# A minibinder for a strand and its neighboring loops on a flavin reductase family protein

This site on a flavin reductase family protein presents a chemically mixed surface. A strand offers backbone hydrogen bonds, the loops nearby expose leucines, and several arginines add positive charge. A small binder has to cover the nonpolar parts while compensating any polar groups it takes out of water.

Target sequence: MTPASTTASMPPAPRAGDEHAVPHDDFRALMGSHPGGVAVVTTADARGTPYGFTCTALCSVSLDPPQLLVCAAAGGSTLPVLAARGAFTVNLLHGSGRRAAQAFAGPAAERFTTVPWRPGLLTGLPVLPQDAHATAECRVARTVPAGDHTIVIGEVLHTETHVPAAEAAPLLYGMRRYATWPL

Starting binder: SRLEEYKAFADKHMAILDEMLEEHKETGGKLGSYKSAEGYKAAVAKRKQELREMYEKIKAEQQ

This is the structural model for those sequences.
Amino acid sequence: MTPASTTASMPPAPRAGDEHAVPHDDFRALMGSHPGGVAVVTTADARGTPYGFTCTALCSVSLDPPQLLVCAAAGGSTLPVLAARGAFTVNLLHGSGRRAAQAFAGPAAERFTTVPWRPGLLTGLPVLPQDAHATAECRVARTVPAGDHTIVIGEVLHTETHVPAAEAAPLLYGMRRYATWPL
Amino acid sequence: SRLEEYKAFADKHMAILDEMLEEHKETGGKLGSYKSAEGYKAAVAKRKQELREMYEKIKAEQQ
């Protein structure tokens, strides 16, 4: 006589350390195969010294209230300034803004000396009107440490469109190269 | 001095705010989340006042 079936249960999900960890290069290759828009995130300290970095880790979070997120390197110079200020600006780059993307991914000395900028209406934080097709001035709503990056959730306070939608050709990054959204 | 440096910064930014206000008038406000001329003008005035208040704060700190 075969015994009746026992109560089934789901096996536990794999844990870190149960198998070889994903190598950094494999993870970079995975994420590099996911093309997305390119932004420059900017802020300033109490003296008005501007800070910023190039960011592809941007996501819409909420419509009501209007929120987005960006991910900032935990060891980068901009995150502590952004957190102390409690505000930041997102500059969504158009295709002709590739040099700005490269500048804000490179040495800090080349960022605000080579890329034209002005103060934003509400926060006074840097806006890149020549290289961005649209900008958002944000207040920090929450930060979430996540390994070597911090997720910064911002409430969008003000938006500007610098290039009409019919003419916007957003800058993209993926597959280890820049591209421009086709019109 | 810190106060003199801030004043130069603030004066430059107030001039930029005036240029932004003129641009908004010329575009009819269609390029941003502020659609009315009155709302945009009020935001410019508020930002200018914030610059003046920071000037007075820095001035008071140096006394």

All structures and outcomes here come from calculation, with no affinity measured.

The binder has two helices joined by a loop. On helix 1, F9 lies against target G48, while H13, I16 and M20 cover target R118, P119 and L121. The loop makes backbone hydrogen bonds to target T159 and T161, and helix 2 sets Y40 and A43 against target L121. Each design is made from, and compared with, the best so far, which I call the template.

## The loop and the helical faces

The first design, S33D, is a poorer predicted binder than the template. Binder S33 hydrogen-bonds to target H158 and to the backbone of T159, besides pairing with T159 through its own main chain. Aspartate adds charge and lacks serine's hydroxyl donor, so it may fit this network badly, although its placement is too uncertain to tell.

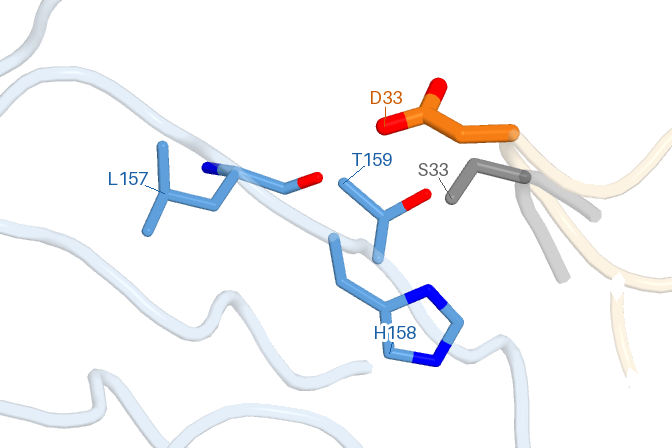
S33D, overlaid on the template's pose, with the old side chain gray, the new one orange and target L157, H158 and T159 blue. Dashes in these pictures mark polar contacts in a single prediction; only those that persist from model to model count as bonds in the text.

Swapping I16F and G32N together leaves predicted affinity about where it was. Binder I16 rests on target R118 and P119, while G32 only grazes target T159 and E160. The variant has no reliable docking, and I cannot separate two neutral swaps from two that cancel. Neither is kept.

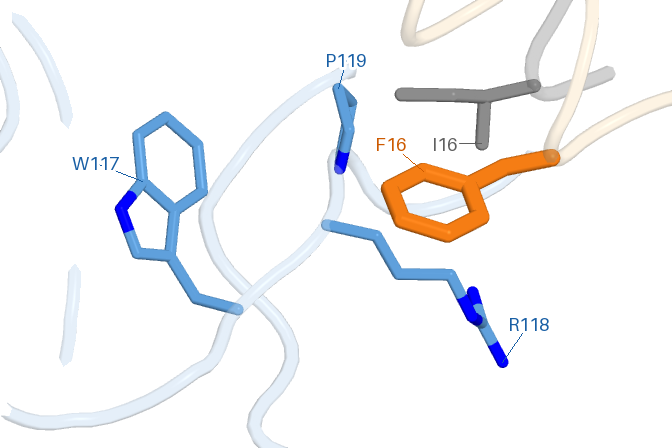
I16F beside target W117, R118 and P119.

I16V on its own also scores level with the template. Valine is a carbon shorter but still meets target R118 and P119, suggesting that the extra methyl contributes little. The template keeps isoleucine.

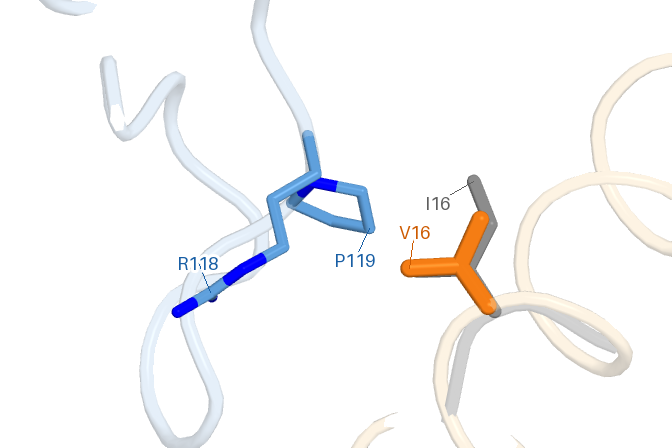
I16V with target R118 and P119.

The pair H13F and Y40Q is disfavored by the calculation. In the template, H13 contacts target P119 and Y40 covers target L121. One swap removes a ring's polar atoms and the other puts an amide where a ring met leucine. Either could be costly, and the uncertain model does not say which.

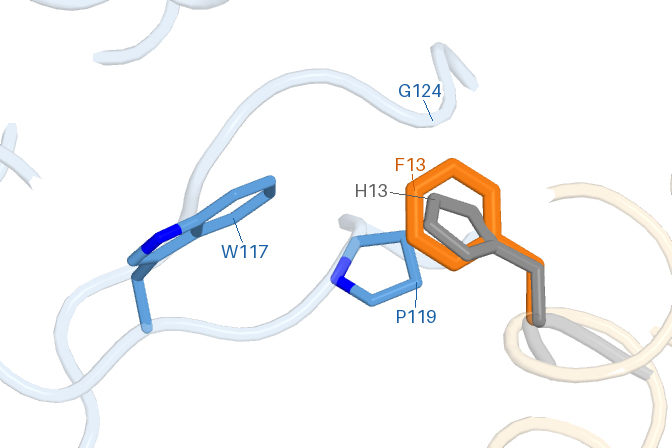
H13F, superposed on the template's pose, with target W117, P119 and G124.

E50W, on helix 2, scores below the template. The glutamate makes only a glancing contact with target L122. Tryptophan could in principle cover that leucine, but no dependable arrangement emerges, and the contacts leave the loss unexplained.

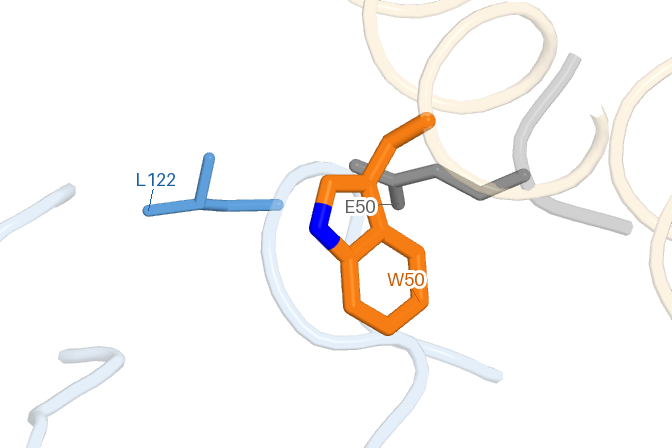
E50W near target L122.

## The loop along the target strand

With L31A, predicted affinity is lower. Binder L31 hydrogen-bonds to target T161 through the backbone, which alanine could also do. The variant cannot be placed with confidence, so a role for the larger side chain in supporting the loop remains a guess.

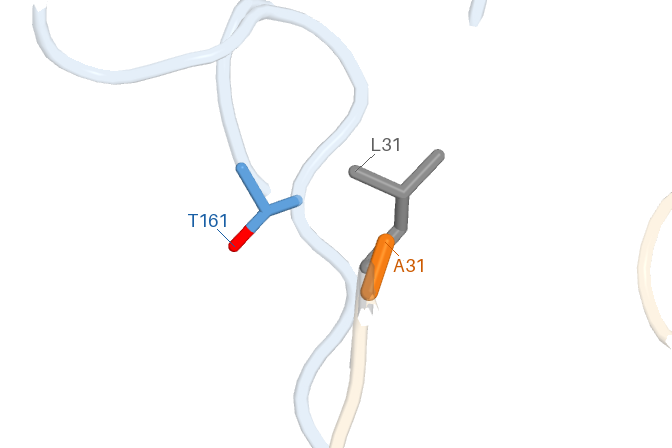
L31A opposite target T161.

Y34I is a better predicted binder and becomes the template. The tyrosine touches target L121, L122 and H158, whereas isoleucine keeps only H158. Lost contacts hardly explain a gain, but a compact, β-branched residue may suit a loop that runs alongside a strand.

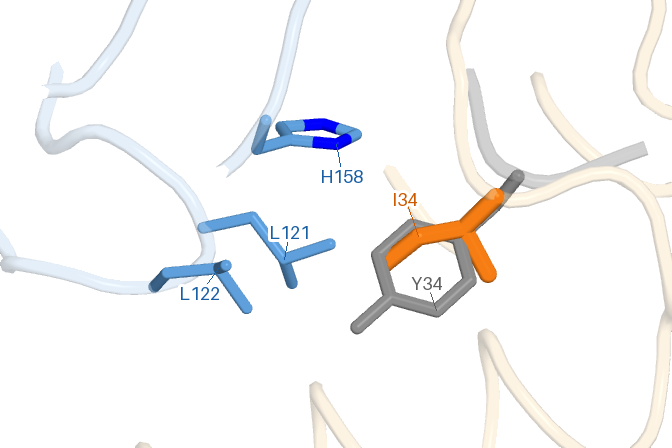
Y34I among target L121, L122 and H158.

L31F makes no real difference to the score, and leucine stays. The main-chain bond to target T161 persists, and the aromatic ring appears to add nothing useful.

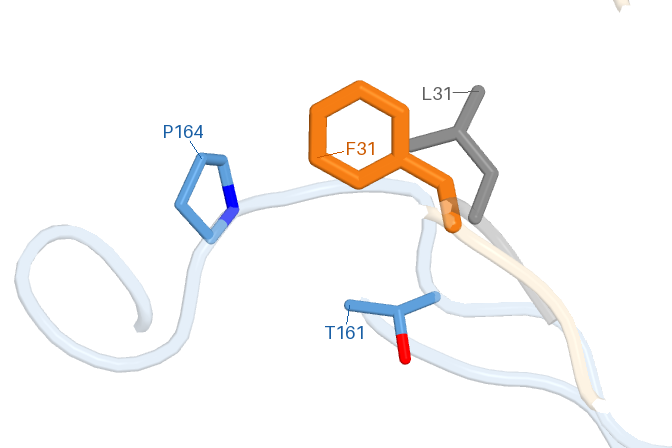
L31F with target T161 and P164.

## The helix ends and target R47

The calculation favors R2E, which is carried forward. Binder R2 sits close to target R47, positive against positive, and glutamate replaces that repulsion with a salt bridge. Helix 2 gains contacts as well: M54 meets target A46, I58 lies against target R47, and E61 forms its own salt bridge to that arginine. Reversing the charge plausibly lets both ends of the binder settle onto this target loop.

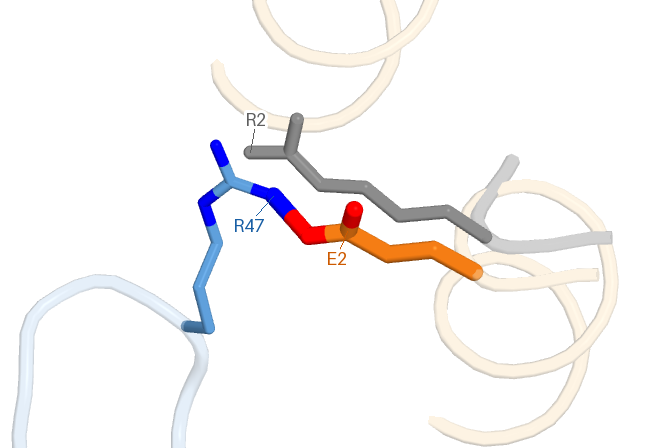
R2E next to target R47.

## Side chains across the binding face

Combining S33A with M54A gives a far poorer predicted binder. The first swap deletes the hydroxyl beside target H158 and T159, and the second shortens the side chain that reaches target A46. No trustworthy pose results. Both losses could matter, but their shares cannot be separated.

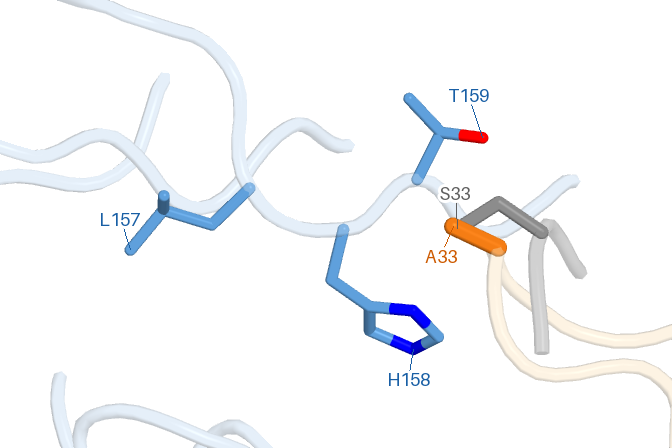
S33A, laid onto the template's pose, with target L157, H158 and T159.

F9Y scores about the same as the template and is not adopted. Either ring lies on target G48, where the absence of a side chain allows close approach to the backbone. Binder H13 loses a contact that it has in the current template with target W117, without an evident net cost.

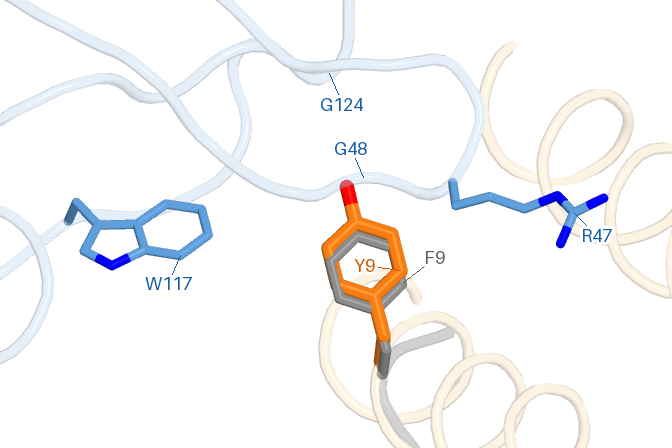
F9Y with target R47, G48, W117 and G124.

Predicted affinity is much lower when H13Y and I58Y come together. In the template, H13 sits against target W117 and P119, and I58 against target R47. Tyrosine is larger than either and might crowd these spots, but the binder's position is uncertain and neither swap can be singled out.

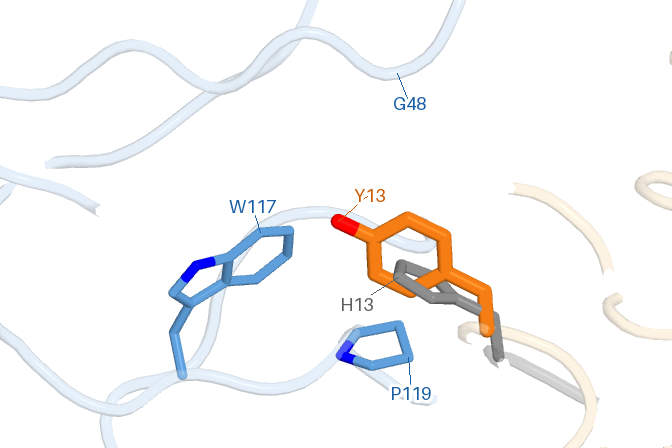
H13Y, overlaid on the template's pose, with target G48, W117 and P119.

I58N alone scores far below the template. Isoleucine offers a nonpolar surface to target R47, whose side chain has a hydrocarbon stem as well as a charged tip. A small amide probably cannot replace that packing, though the variant gives no reliable structure to check.

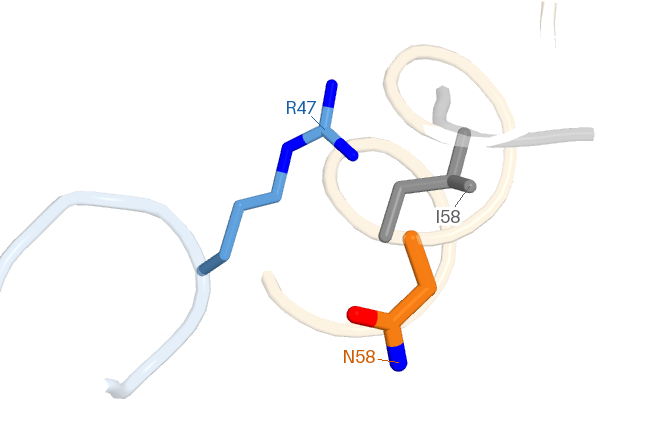
I58N, superposed on the template's pose, beside target R47.

## The loop and the middle of the helices

L31N scores above the template and takes its place. The backbone bond to target T161 is unchanged, so the contacts offer no direct explanation. With alanine disfavored and phenylalanine neutral here, I suspect that a polar group able to reach the threonine matters more than bulk.

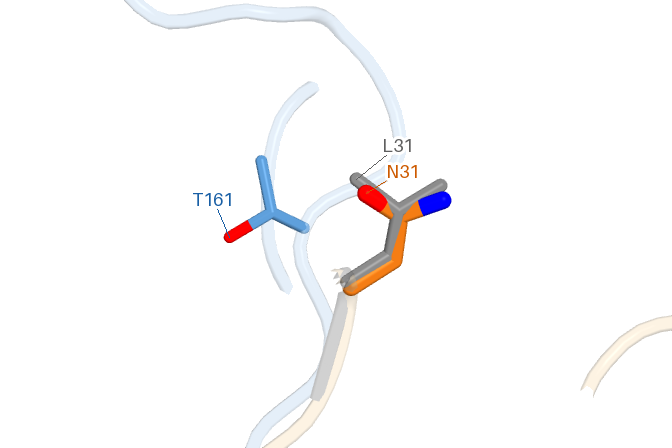
L31N across from target T161.

R47L, a swap of the binder's own arginine 47, is strongly disfavored. That arginine lies near the like-charged target R85, but it also presses against target T123 and G124. Leucine removes the repulsion, yet the design no longer docks convincingly. The reach or polarity of arginine may be worth more than the charge costs.

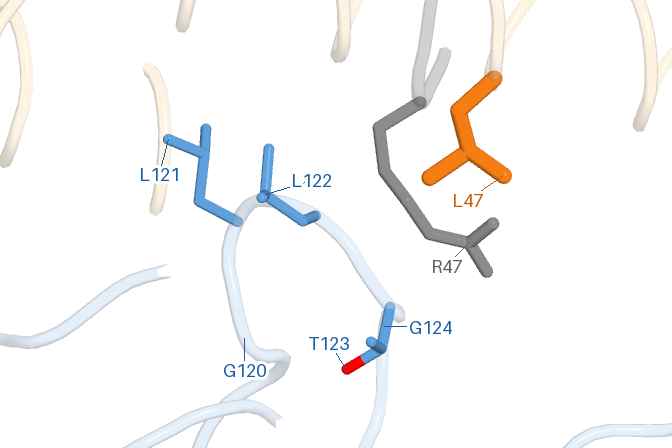
Binder R47L, laid onto the template's pose, with target G120, L121, L122, T123 and G124.

H13N with G32S gives higher predicted affinity, and both swaps are kept. Binder N13 retains target P119 while giving up W117. Binder S32 hydrogen-bonds to target H158, where glycine only brushed target T159 and E160. Its neighbor S33 releases H158 and settles against T159, and binder R47 loses its touch with target T123. Sharing the strand contacts between two serines may help, but neither swap is tested alone.

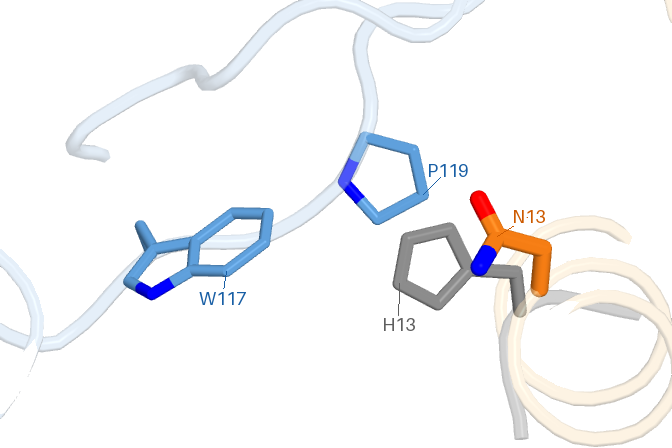
H13N with target W117 and P119.

## The assembled interface

This last design is the best overall. It carries R2E, H13N, L31N, G32S and Y34I, scores far above the start, and has a confidently predicted interface. In that model, binder N31 makes a hydrogen bond to target T161 in addition to their backbone pairing.

Final binder: SELEEYKAFADKNMAILDEMLEEHKETGGKNSSIKSAEGYKAAVAKRKQELREMYEKIKAEQQ

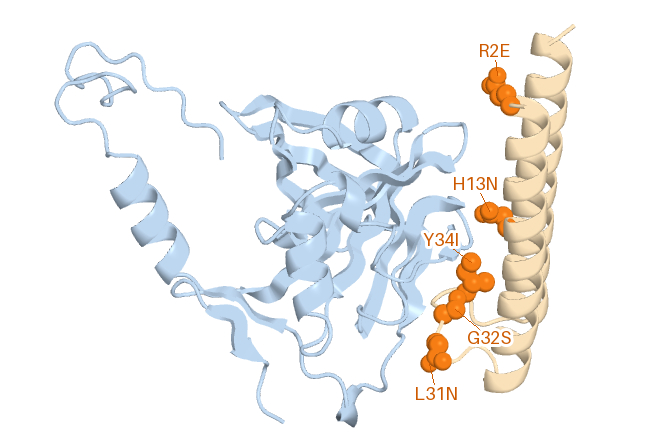
The whole final complex, with the target pale blue, the binder pale orange and side chains that differ from the start as orange spheres.

Along the target strand from H158 to T161, the predictions favor backbone pairing supported by small polar side chains: binder N31, S32 and S33, followed by a compact hydrophobic I34. Around target A46 and R47, they favor acids at binder positions 2 and 61, with nonpolar packing from M54 and I58.

Between those sites, the best model places an aromatic ring at binder position 9 over target G48, N13 on target P119, and M20, Y40 and A43 around target L121. Phenylalanine and tyrosine score alike at position 9, as do isoleucine and valine at 16. Binder R47 is preferred to leucine despite its positive neighbor.

The calculations argue against arginine at binder position 2, alanine at 31, aspartate at 33, tryptophan at 50 and asparagine at 58. Larger rings at 13 or 58, glutamine at 40 and alanine at 33 or 54 are also suspect, although they appear only in paired swaps.